# Side-chain edits in a nanobody modelled against an EthD domain

The nanobody (VHH) described here covers a largely helical surface, with adjoining strand and loop residues, on an EthD domain-containing protein from Hypocreales. All structures and binding effects below come from prediction rather than measurement.

Target sequence: MSYVVTVLYPHREGATFDHKYYLDKHMPLVDRHWKPAGLQKWEIVDFDFSADGKAPQFSVAAVLTWKDEESSKAALAGPGGAEIVGDIVKFSSEQPIIIAGRLAATG

Starting nanobody: QVQLQESGGGLVQPGGSLRLSCAASGSTFIIFAMGWYRQAPGKQRELVAAIITNAWTYYADSVKGRFTISRDNAKNTVYLQMNSLKPEDTAVYYCTAITFTSEPIYWGQGTQVTVSS

Structure prediction before any mutation:
Amino acid sequence: MSYVVTVLYPHREGATFDHKYYLDKHMPLVDRHWKPAGLQKWEIVDFDFSADGKAPQFSVAAVLTWKDEESSKAALAGPGGAEIVGDIVKFSSEQPIIIAGRLAATG
Amino acid sequence: QVQLQESGGGLVQPGGSLRLSCAASGSTFIIFAMGWYRQAPGKQRELVAAIITNAWTYYADSVKGRFTISRDNAKNTVYLQMNSLKPEDTAVYYCTAITFTSEPIYWGQGTQVTVSS
């Protein structure tokens, strides 16, 4: 059963996110380590709207779809995880929030 | 900065068990993950086990079913329970910590594990 790991970068006054580095350097690093380990796709969402009229609580999300839960756990905790987590400071002023769960349905 | 202190290494017969411990001290920033690498003489250092939470662990294929990693976040301590030890497990074992900083991996000084008759 597919498993989804969502990485959320908080939106705060003064927070920075280097989109060019992220797409040109960080995501290729993710591909090199995690595609062989069971990452099936990644999707990046740039948030620009909140229905309450305020700034969105998050600026960027990475939605990572994995073959299964075991693959996602091994990858995040394994050799590539250290390199990928350590690269975050190069593009984000904010420490991300990471949540994960099974893919319960699609439409 | 984070300082890592390993303990629990030693000499053990094949089939025996050891429990390694690693305590992190120093900075108050959050440790994302902890783990154990090992290096045998003449070999490259390899990741043996790692942990984010007790539900989020990694094991090298060579140790699956024999080694168990666990973490006590209150003590900033990681443990490696090593059962059914084999001569090929002989190595220096290094504790690691991963943080959200420009220094992504911190390393301990290492503890020797020797599995021999």
């Amino acid at each position: 059963m597919s498993y989804v790991v969502t990485v959320l970068y908080p939106h705060r006054e003064g927070a920075t996110f280097d989109h060019k580095y992220y797409l040109d350097k960080h995501m290729p690093l993710v591909d090199r380590h995690w595609k062989p380990a069971g990452l099936q796709k990644w999707e990046i969402v740039d948030f620009d709207f909140s229905a309450d009229g305020k700034a969105p609580q998050f600026s960027v999300a990475a939605v990572l779809t994995w073959k299964d839960e075991e693959s996602s756990k091994a990858a995040l905790a394994g050799p590539g995880g250290a390199e990928i987590v350590g690269d975050i400071v190069k593009f984000s002023s904010e420490q991300p929030i990471i949540i994960a769960g099974r893919l319960a349905a699609t439409g | 900065q984070v300082q890592l202190q390993e303990s629990g290494g030693g000499l053990v017969q094949p089939g025996g068990s050891l429990r390694l411990s690693c305590a992190a001290s120093g900075s108050t920033f959050i440790i994302f993950a902890m783990g154990w690498y090992r290096q045998a003489p003449g070999k490259q250092r390899e990741l043996v086990a790692a942990i984010i939470t007790n539900a989020w662990t990694y094991y090298a294929d060579s140790v699956k079913g024999r080694f168990t990693i666990s973490r006590d976040n209150a003590k900033n301590t990681v443990y490696l329970q090593m059962n059914s030890l084999k001569p090929e497990d002989t190595a220096v074992y290094y504790c690691t910590a991963i943080t959200f900083t420009s220094e992504p991996i911190y390393w301990g000084q290492g503890t020797q594990v020797t599995v021999s008759s």

Numbering runs sequentially along each chain and follows no antibody scheme. Residues belong to the binder unless labelled as the target's.

In the starting model, F32 of CDR1 rests on target V85 and I98. In CDR2, I52 meets target L76 and A77, W56 spans target Y3, K73, L76 and A100, and Y58 covers target A74. In CDR3, I98 lies against target A82 and V85, F100 against target V85, I88, Q95 and P96, and I105 against target A82. Each mutant is made from, and compared with, the best design so far.

## F32V

The F32V variant, modelled in complex with the target, is seemingly a weaker binder. Phenylalanine reaches target V85 and I98, whereas valine only grazes target V85. The shorter side chain probably leaves this hydrophobic patch underfilled, and F32 stays.

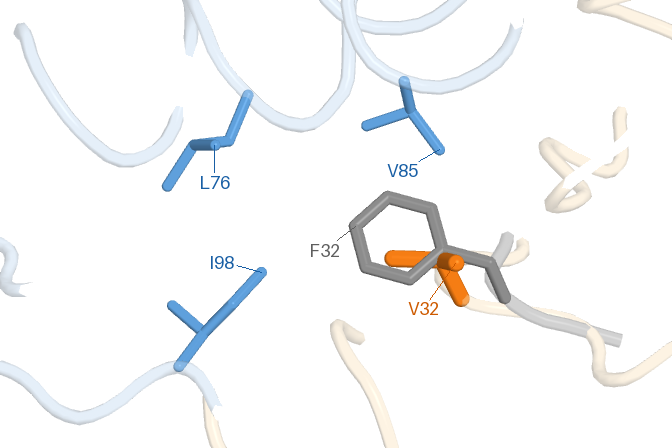
F32V near target L76, V85 and I98, with the old side chain gray, the new one orange and target residues blue. Dashes in these pictures mark polar contacts in a single prediction; only those that persist from model to model count as bonds in the text.

## P104Y

For P104Y, predicted binding to the target is steady. The CDR3 proline makes marginal contact with target A82, while tyrosine lies along target A82, E83 and G86. Covering more of this helix brings no evident benefit, so the edit is not kept.

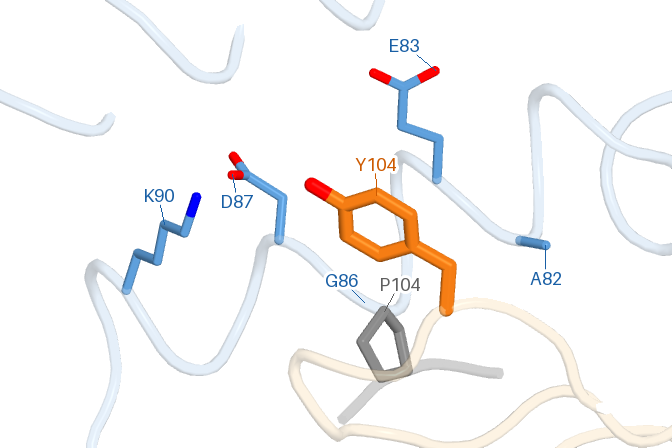
P104Y with target A82, E83, G86, D87 and K90.

## A50V

A50V is predicted to disfavor complex formation. In CDR2, alanine just brushes target A77, and valine sits firmly against it. The branched side chain may crowd a place where the two proteins already approach closely. A50 is retained.

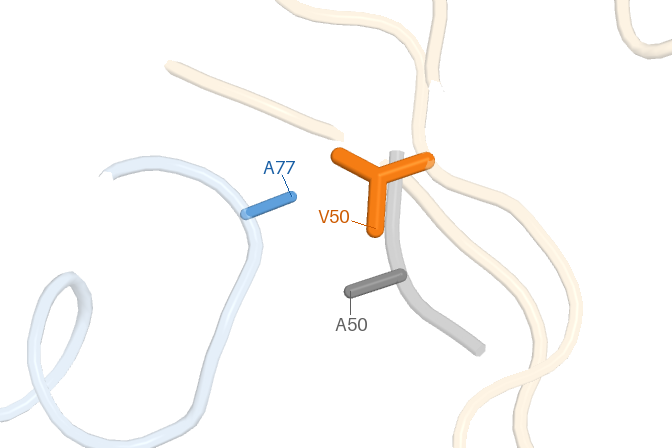
A50V beside target A77.

## T57I

The modelled T57I variant seems no different as a binder. Threonine and isoleucine both make only glancing contact with target K73, suggesting that a more hydrophobic side chain finds little to bury at this CDR2 position. The edit is dropped.

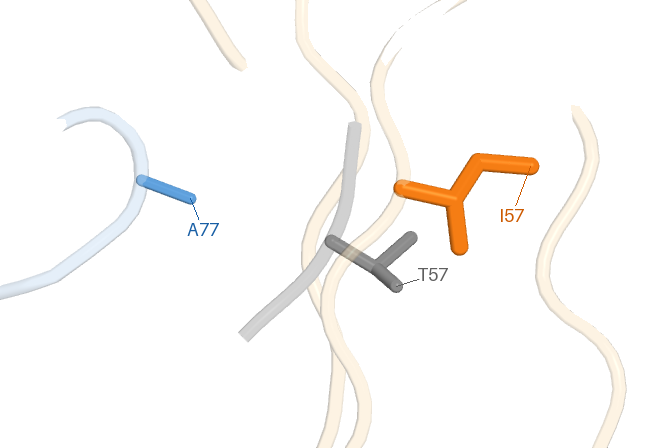
T57I shown with target A77.

## F29S

For F29S, computed binding is higher. The CDR1 phenylalanine has no consistent target contact, and serine only skims target Q95, so direct contacts hardly explain the gain. Removing an aromatic group that has no partner on the target may suit the loop. This mutant becomes the best design so far.

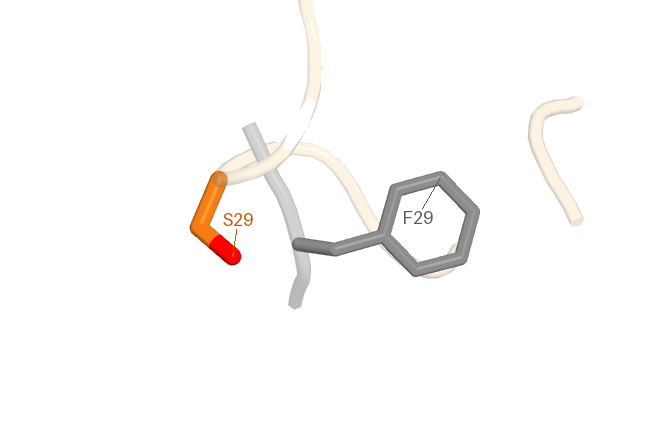
F29S, with no target residue near enough to draw.

## F32L

F32L is expected to disfavor complex formation. In the current model, phenylalanine contacts target L76, V85 and I98. Leucine keeps the same partners, and I52 gains contact with target L76. The loss may therefore reflect shape, with a flat ring fitting better than a branched chain. F32 remains.

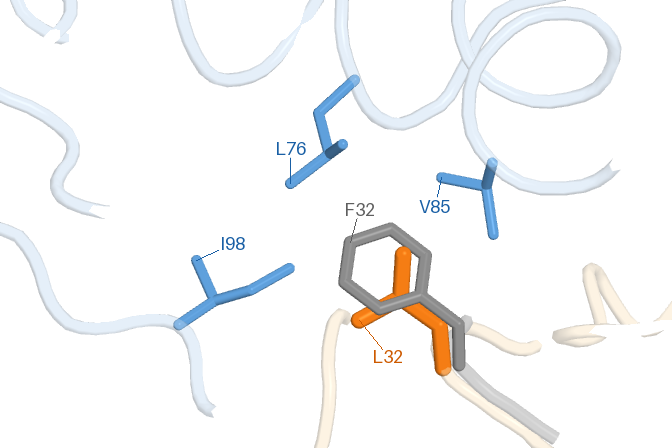
F32L among target L76, V85 and I98.

## I52R

The I52R variant appears in the modelling to be a much weaker binder. Isoleucine lightly touches target L76, but the arginine mutant cannot be placed reliably, so its contacts are unknown. A long, charged side chain is plausibly hard to accommodate beside this nonpolar part of the helix. The edit is discarded.

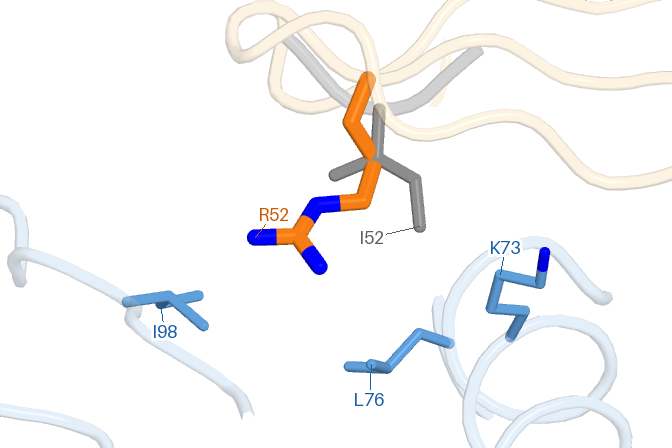
The I52R variant laid onto the earlier design's pose, with target K73, L76 and I98.

## W56R

For W56R, predicted binding is far lower. Tryptophan lies against target Y3, K73, L76 and A100 and hydrogen-bonds to target E69. With arginine, the nanobody adopts a different pose, in which R56 forms a salt bridge to target E70. The broad indole ring apparently anchors CDR2 in a way the ion pair cannot replace, and W56 stays.

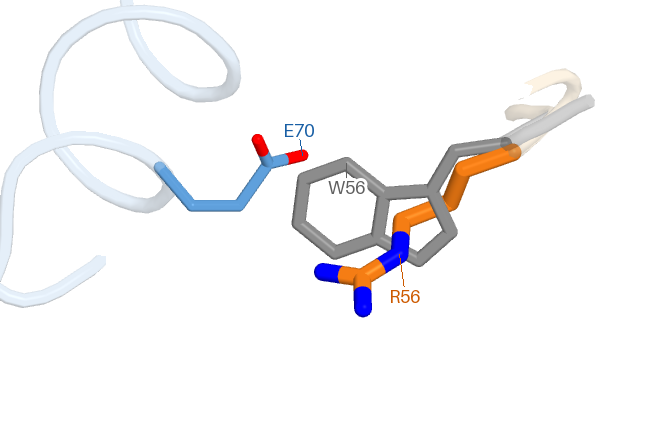
W56R with target E70, the old binder laid onto the new pose.

## F32P

F32P is predicted to disfavor complex formation strongly. Phenylalanine bridges target L76, V85 and I98, whereas the proline mutant yields no trustworthy arrangement of the complex. Proline removes the aromatic ring and restricts the backbone, and either change could disrupt CDR1. The edit is not kept.

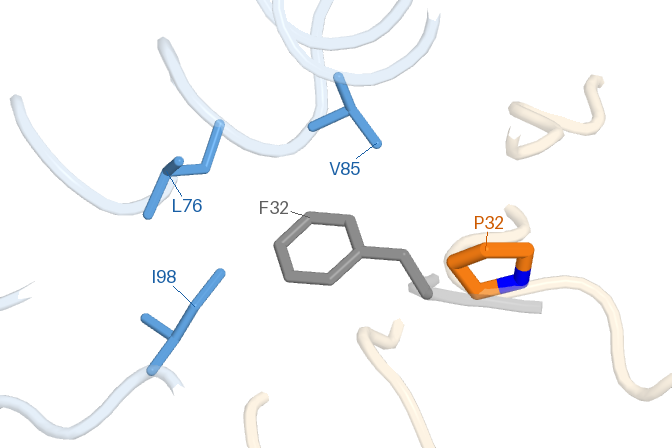
F32P shown with target L76, V85 and I98.

## S29N

Modelled with the target, the S29N variant seems to bind about equally well. Asparagine, like serine, scarcely reaches target Q95. This peripheral site appears to accept either small polar residue, and serine is carried forward.

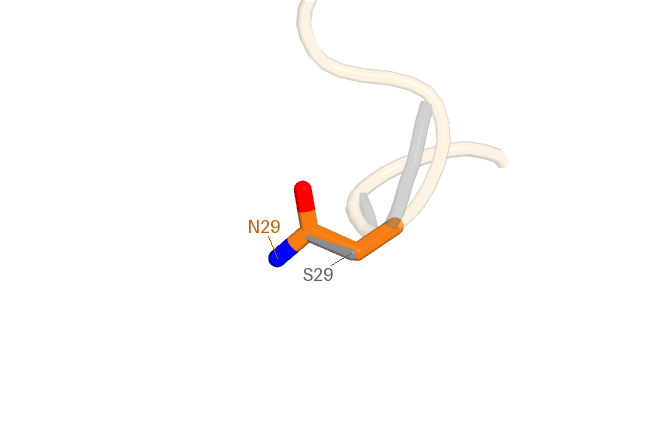
S29N, with no target residue within drawing distance.

## Y58K

For Y58K, computed binding falls sharply. Lysine keeps tyrosine's contacts with target K73 and A74 and adds a salt bridge to target E70, but framework L47 loses contact with target A77. A surface ion pair competes with water and probably cannot repay the loss of the ring and the neighboring packing. Y58 stays.

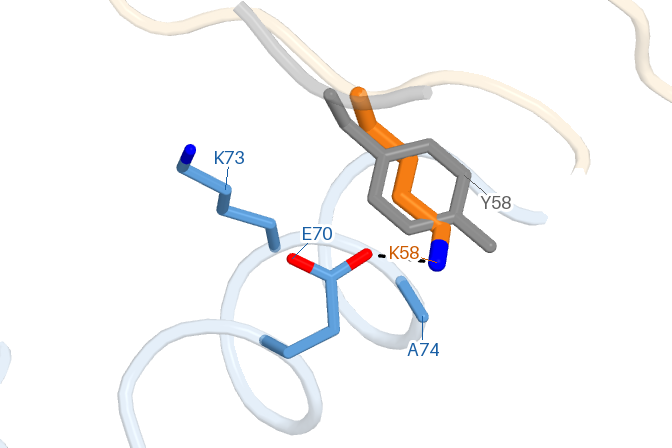
Y58K with target E70, K73 and A74.

## F100L

F100L likely disfavors complex formation, according to the model. Phenylalanine spans target V85, I88, Q95 and P96, while leucine holds only target V85 and Q95. Although I52 gains contact with target A77, leucine seems too small to fill the space between the target's helix and loop. F100 is retained.

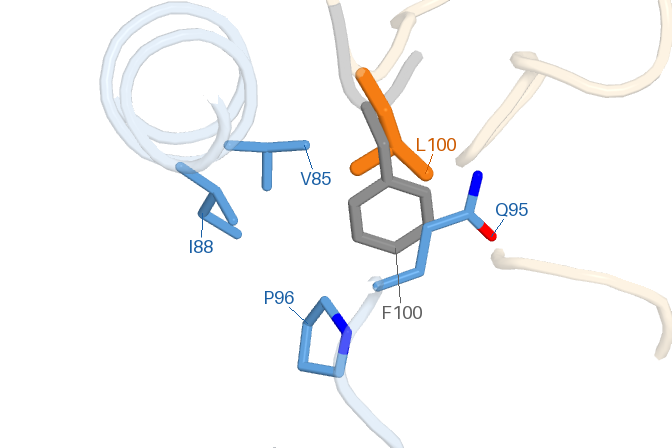
F100L among target V85, I88, Q95 and P96.

## I98K

The modelled I98K variant is seemingly a far weaker binder. The binder's isoleucine sits on target A77, A82 and V85. Lysine keeps the packing on target A82 and hydrogen-bonds to the backbone of target A77 and G78. Elsewhere, I52 gains contact with target L76, but W56 loses its hydrogen bond to target E69 and Y58 its contact with target K73. Burying a charge probably costs more than the new bonds return, and the edit is dropped.

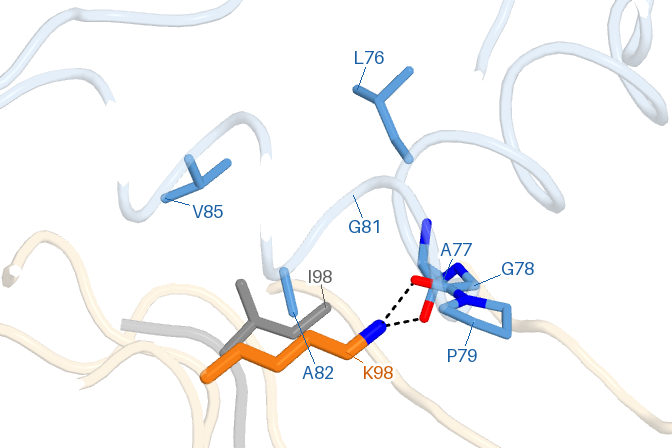
Binder I98K with target L76, A77, G78, P79, G81, A82 and V85.

## P104E

For P104E, predicted binding is higher. Proline now rests on target A82, which glutamate only grazes. However, neighboring E103 gains contact with target E83 and G86, despite the like charge of target E83. The benefit may come from a repositioned CDR3, although removing proline is unlikely to be the whole explanation, since tyrosine gives no gain in the starting design. P104E joins F29S in the best design so far.

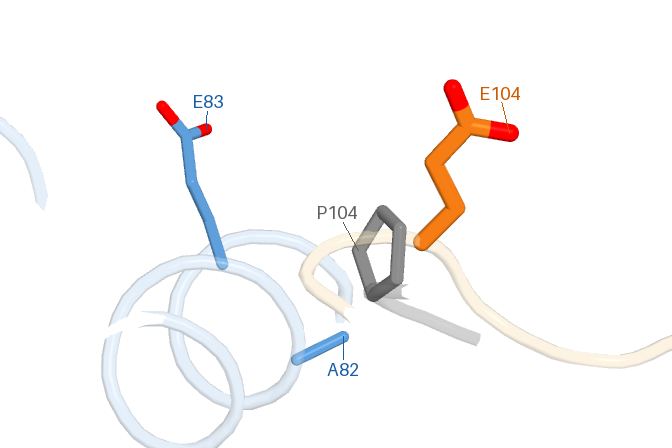
P104E beside target A82 and E83.

## F32Y

F32Y is expected to disfavor complex formation. Tyrosine preserves the contacts with target L76, V85 and I98 and adds a hydrogen bond to the backbone of target L76. T101 gains contact with target V89, while binder I98 loses target V85. Accommodating the hydroxyl may disturb this closely fitted nonpolar cluster, and F32 is kept.

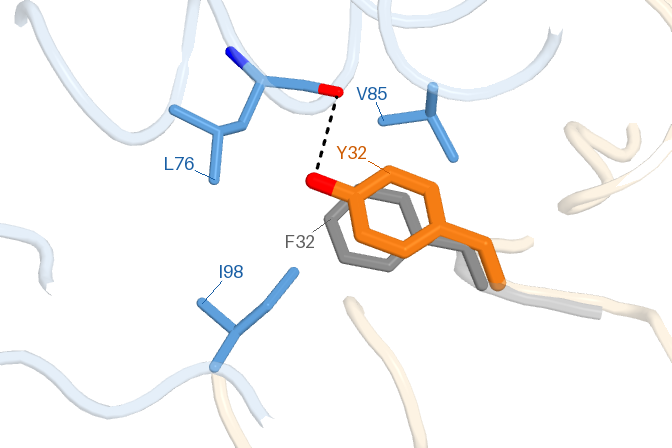
F32Y among target L76, V85 and I98.

## I105W

The I105W variant is seemingly a weaker binder in the modelled complex. Isoleucine contacts target P79 and A82. Tryptophan adds target G78, and binder I98 gains target G81. These contacts do not explain the decline, though the bulky ring may fit awkwardly at the start of the helix. I105 stays.

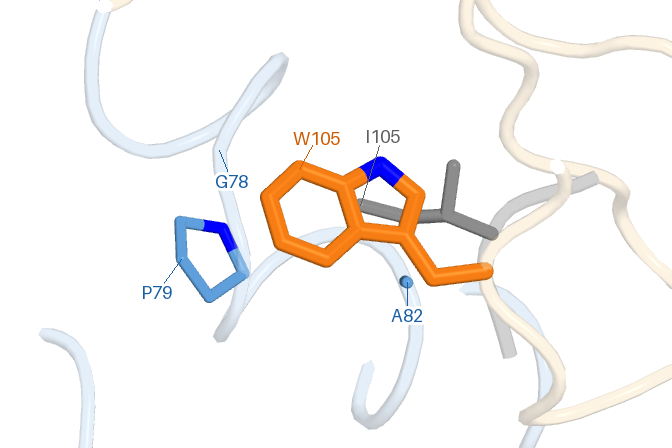
I105W with target G78, P79 and A82.

## E103V

For E103V, computed binding holds steady. Glutamate forms a salt bridge with target K90 but also lies near the acidic target E83 and D87. Valine keeps the contacts with target E83 and G86 while removing both attraction and repulsion, which may roughly cancel. E103 is retained.

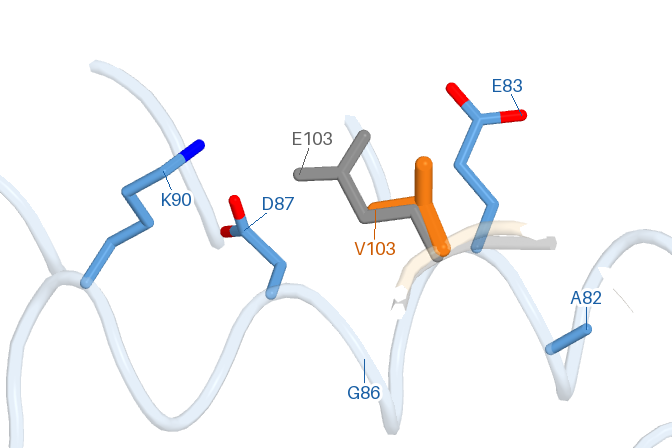
E103V with target A82, E83, G86, D87 and K90.

## T53M

T53M is predicted to favor complex formation. Neither threonine nor methionine makes a persistent target contact, but adjacent I52 gains packing against target A77. The effect is presumably indirect, perhaps a small adjustment of CDR2. The edit is carried forward.

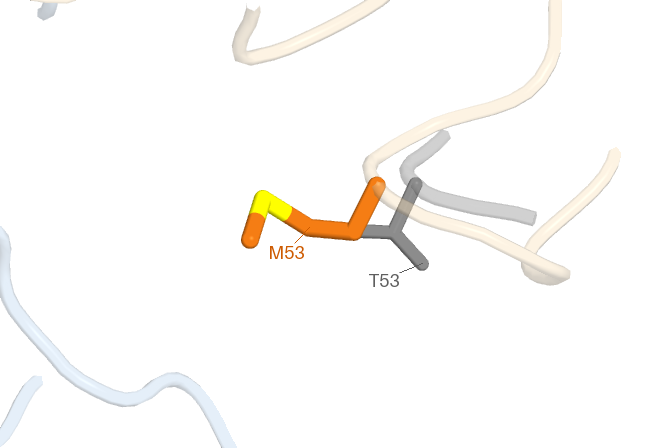
T53M, with no target residue close enough to show.

## The F29S/T53M/P104E design

The best design overall is F29S/T53M/P104E. It is predicted to bind far better than the starting nanobody, and its interface is modelled with confidence.

Final nanobody: QVQLQESGGGLVQPGGSLRLSCAASGSTSIIFAMGWYRQAPGKQRELVAAIIMNAWTYYADSVKGRFTISRDNAKNTVYLQMNSLKPEDTAVYYCTAITFTSEEIYWGQGTQVTVSS

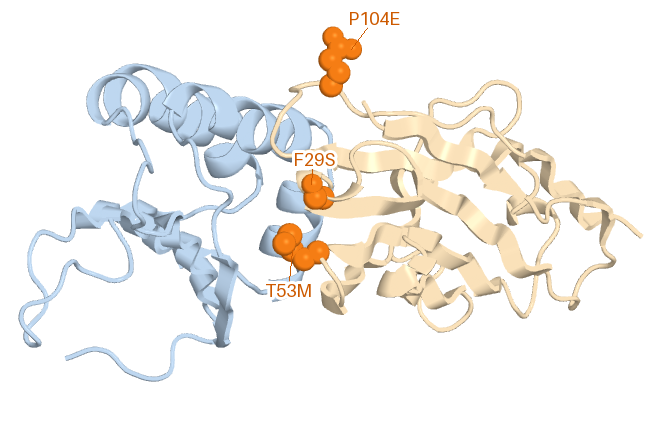
The whole final complex, with the target pale blue, the binder pale orange and the side chains of F29S/T53M/P104E as orange spheres.

## What this target wants from a binder

The predictions favor a closely fitted hydrophobic surface over target L76, A77, A82 and V85 and the adjoining strand and loop residues. Aromatic side chains carry much of it: F32 on target L76, V85 and I98, W56 across target Y3, K73, L76 and A100, Y58 on target K73 and A74, and F100 on target V85, I88, Q95 and P96. Position 32 prefers phenylalanine to every alternative tried, including tyrosine. Isoleucines at binder positions 52, 98 and 105 complete the surface, with a small alanine at 50.

Polar contacts border this core in the final model. W56 hydrogen-bonds to target E69, T57 makes a backbone hydrogen bond with target K73, and framework K64 pairs with target E70. E103 pairs with target K90, although valine serves about as well there.

The predicted gains arise at positions with little direct contact: a small polar residue at 29, methionine at 53 and glutamate at 104. The models argue against shrinking F32 or F100, adding bulk at 50 or 105, and placing a positive charge at 52, 56, 58 or 98, even where it brings a new salt bridge or hydrogen bond.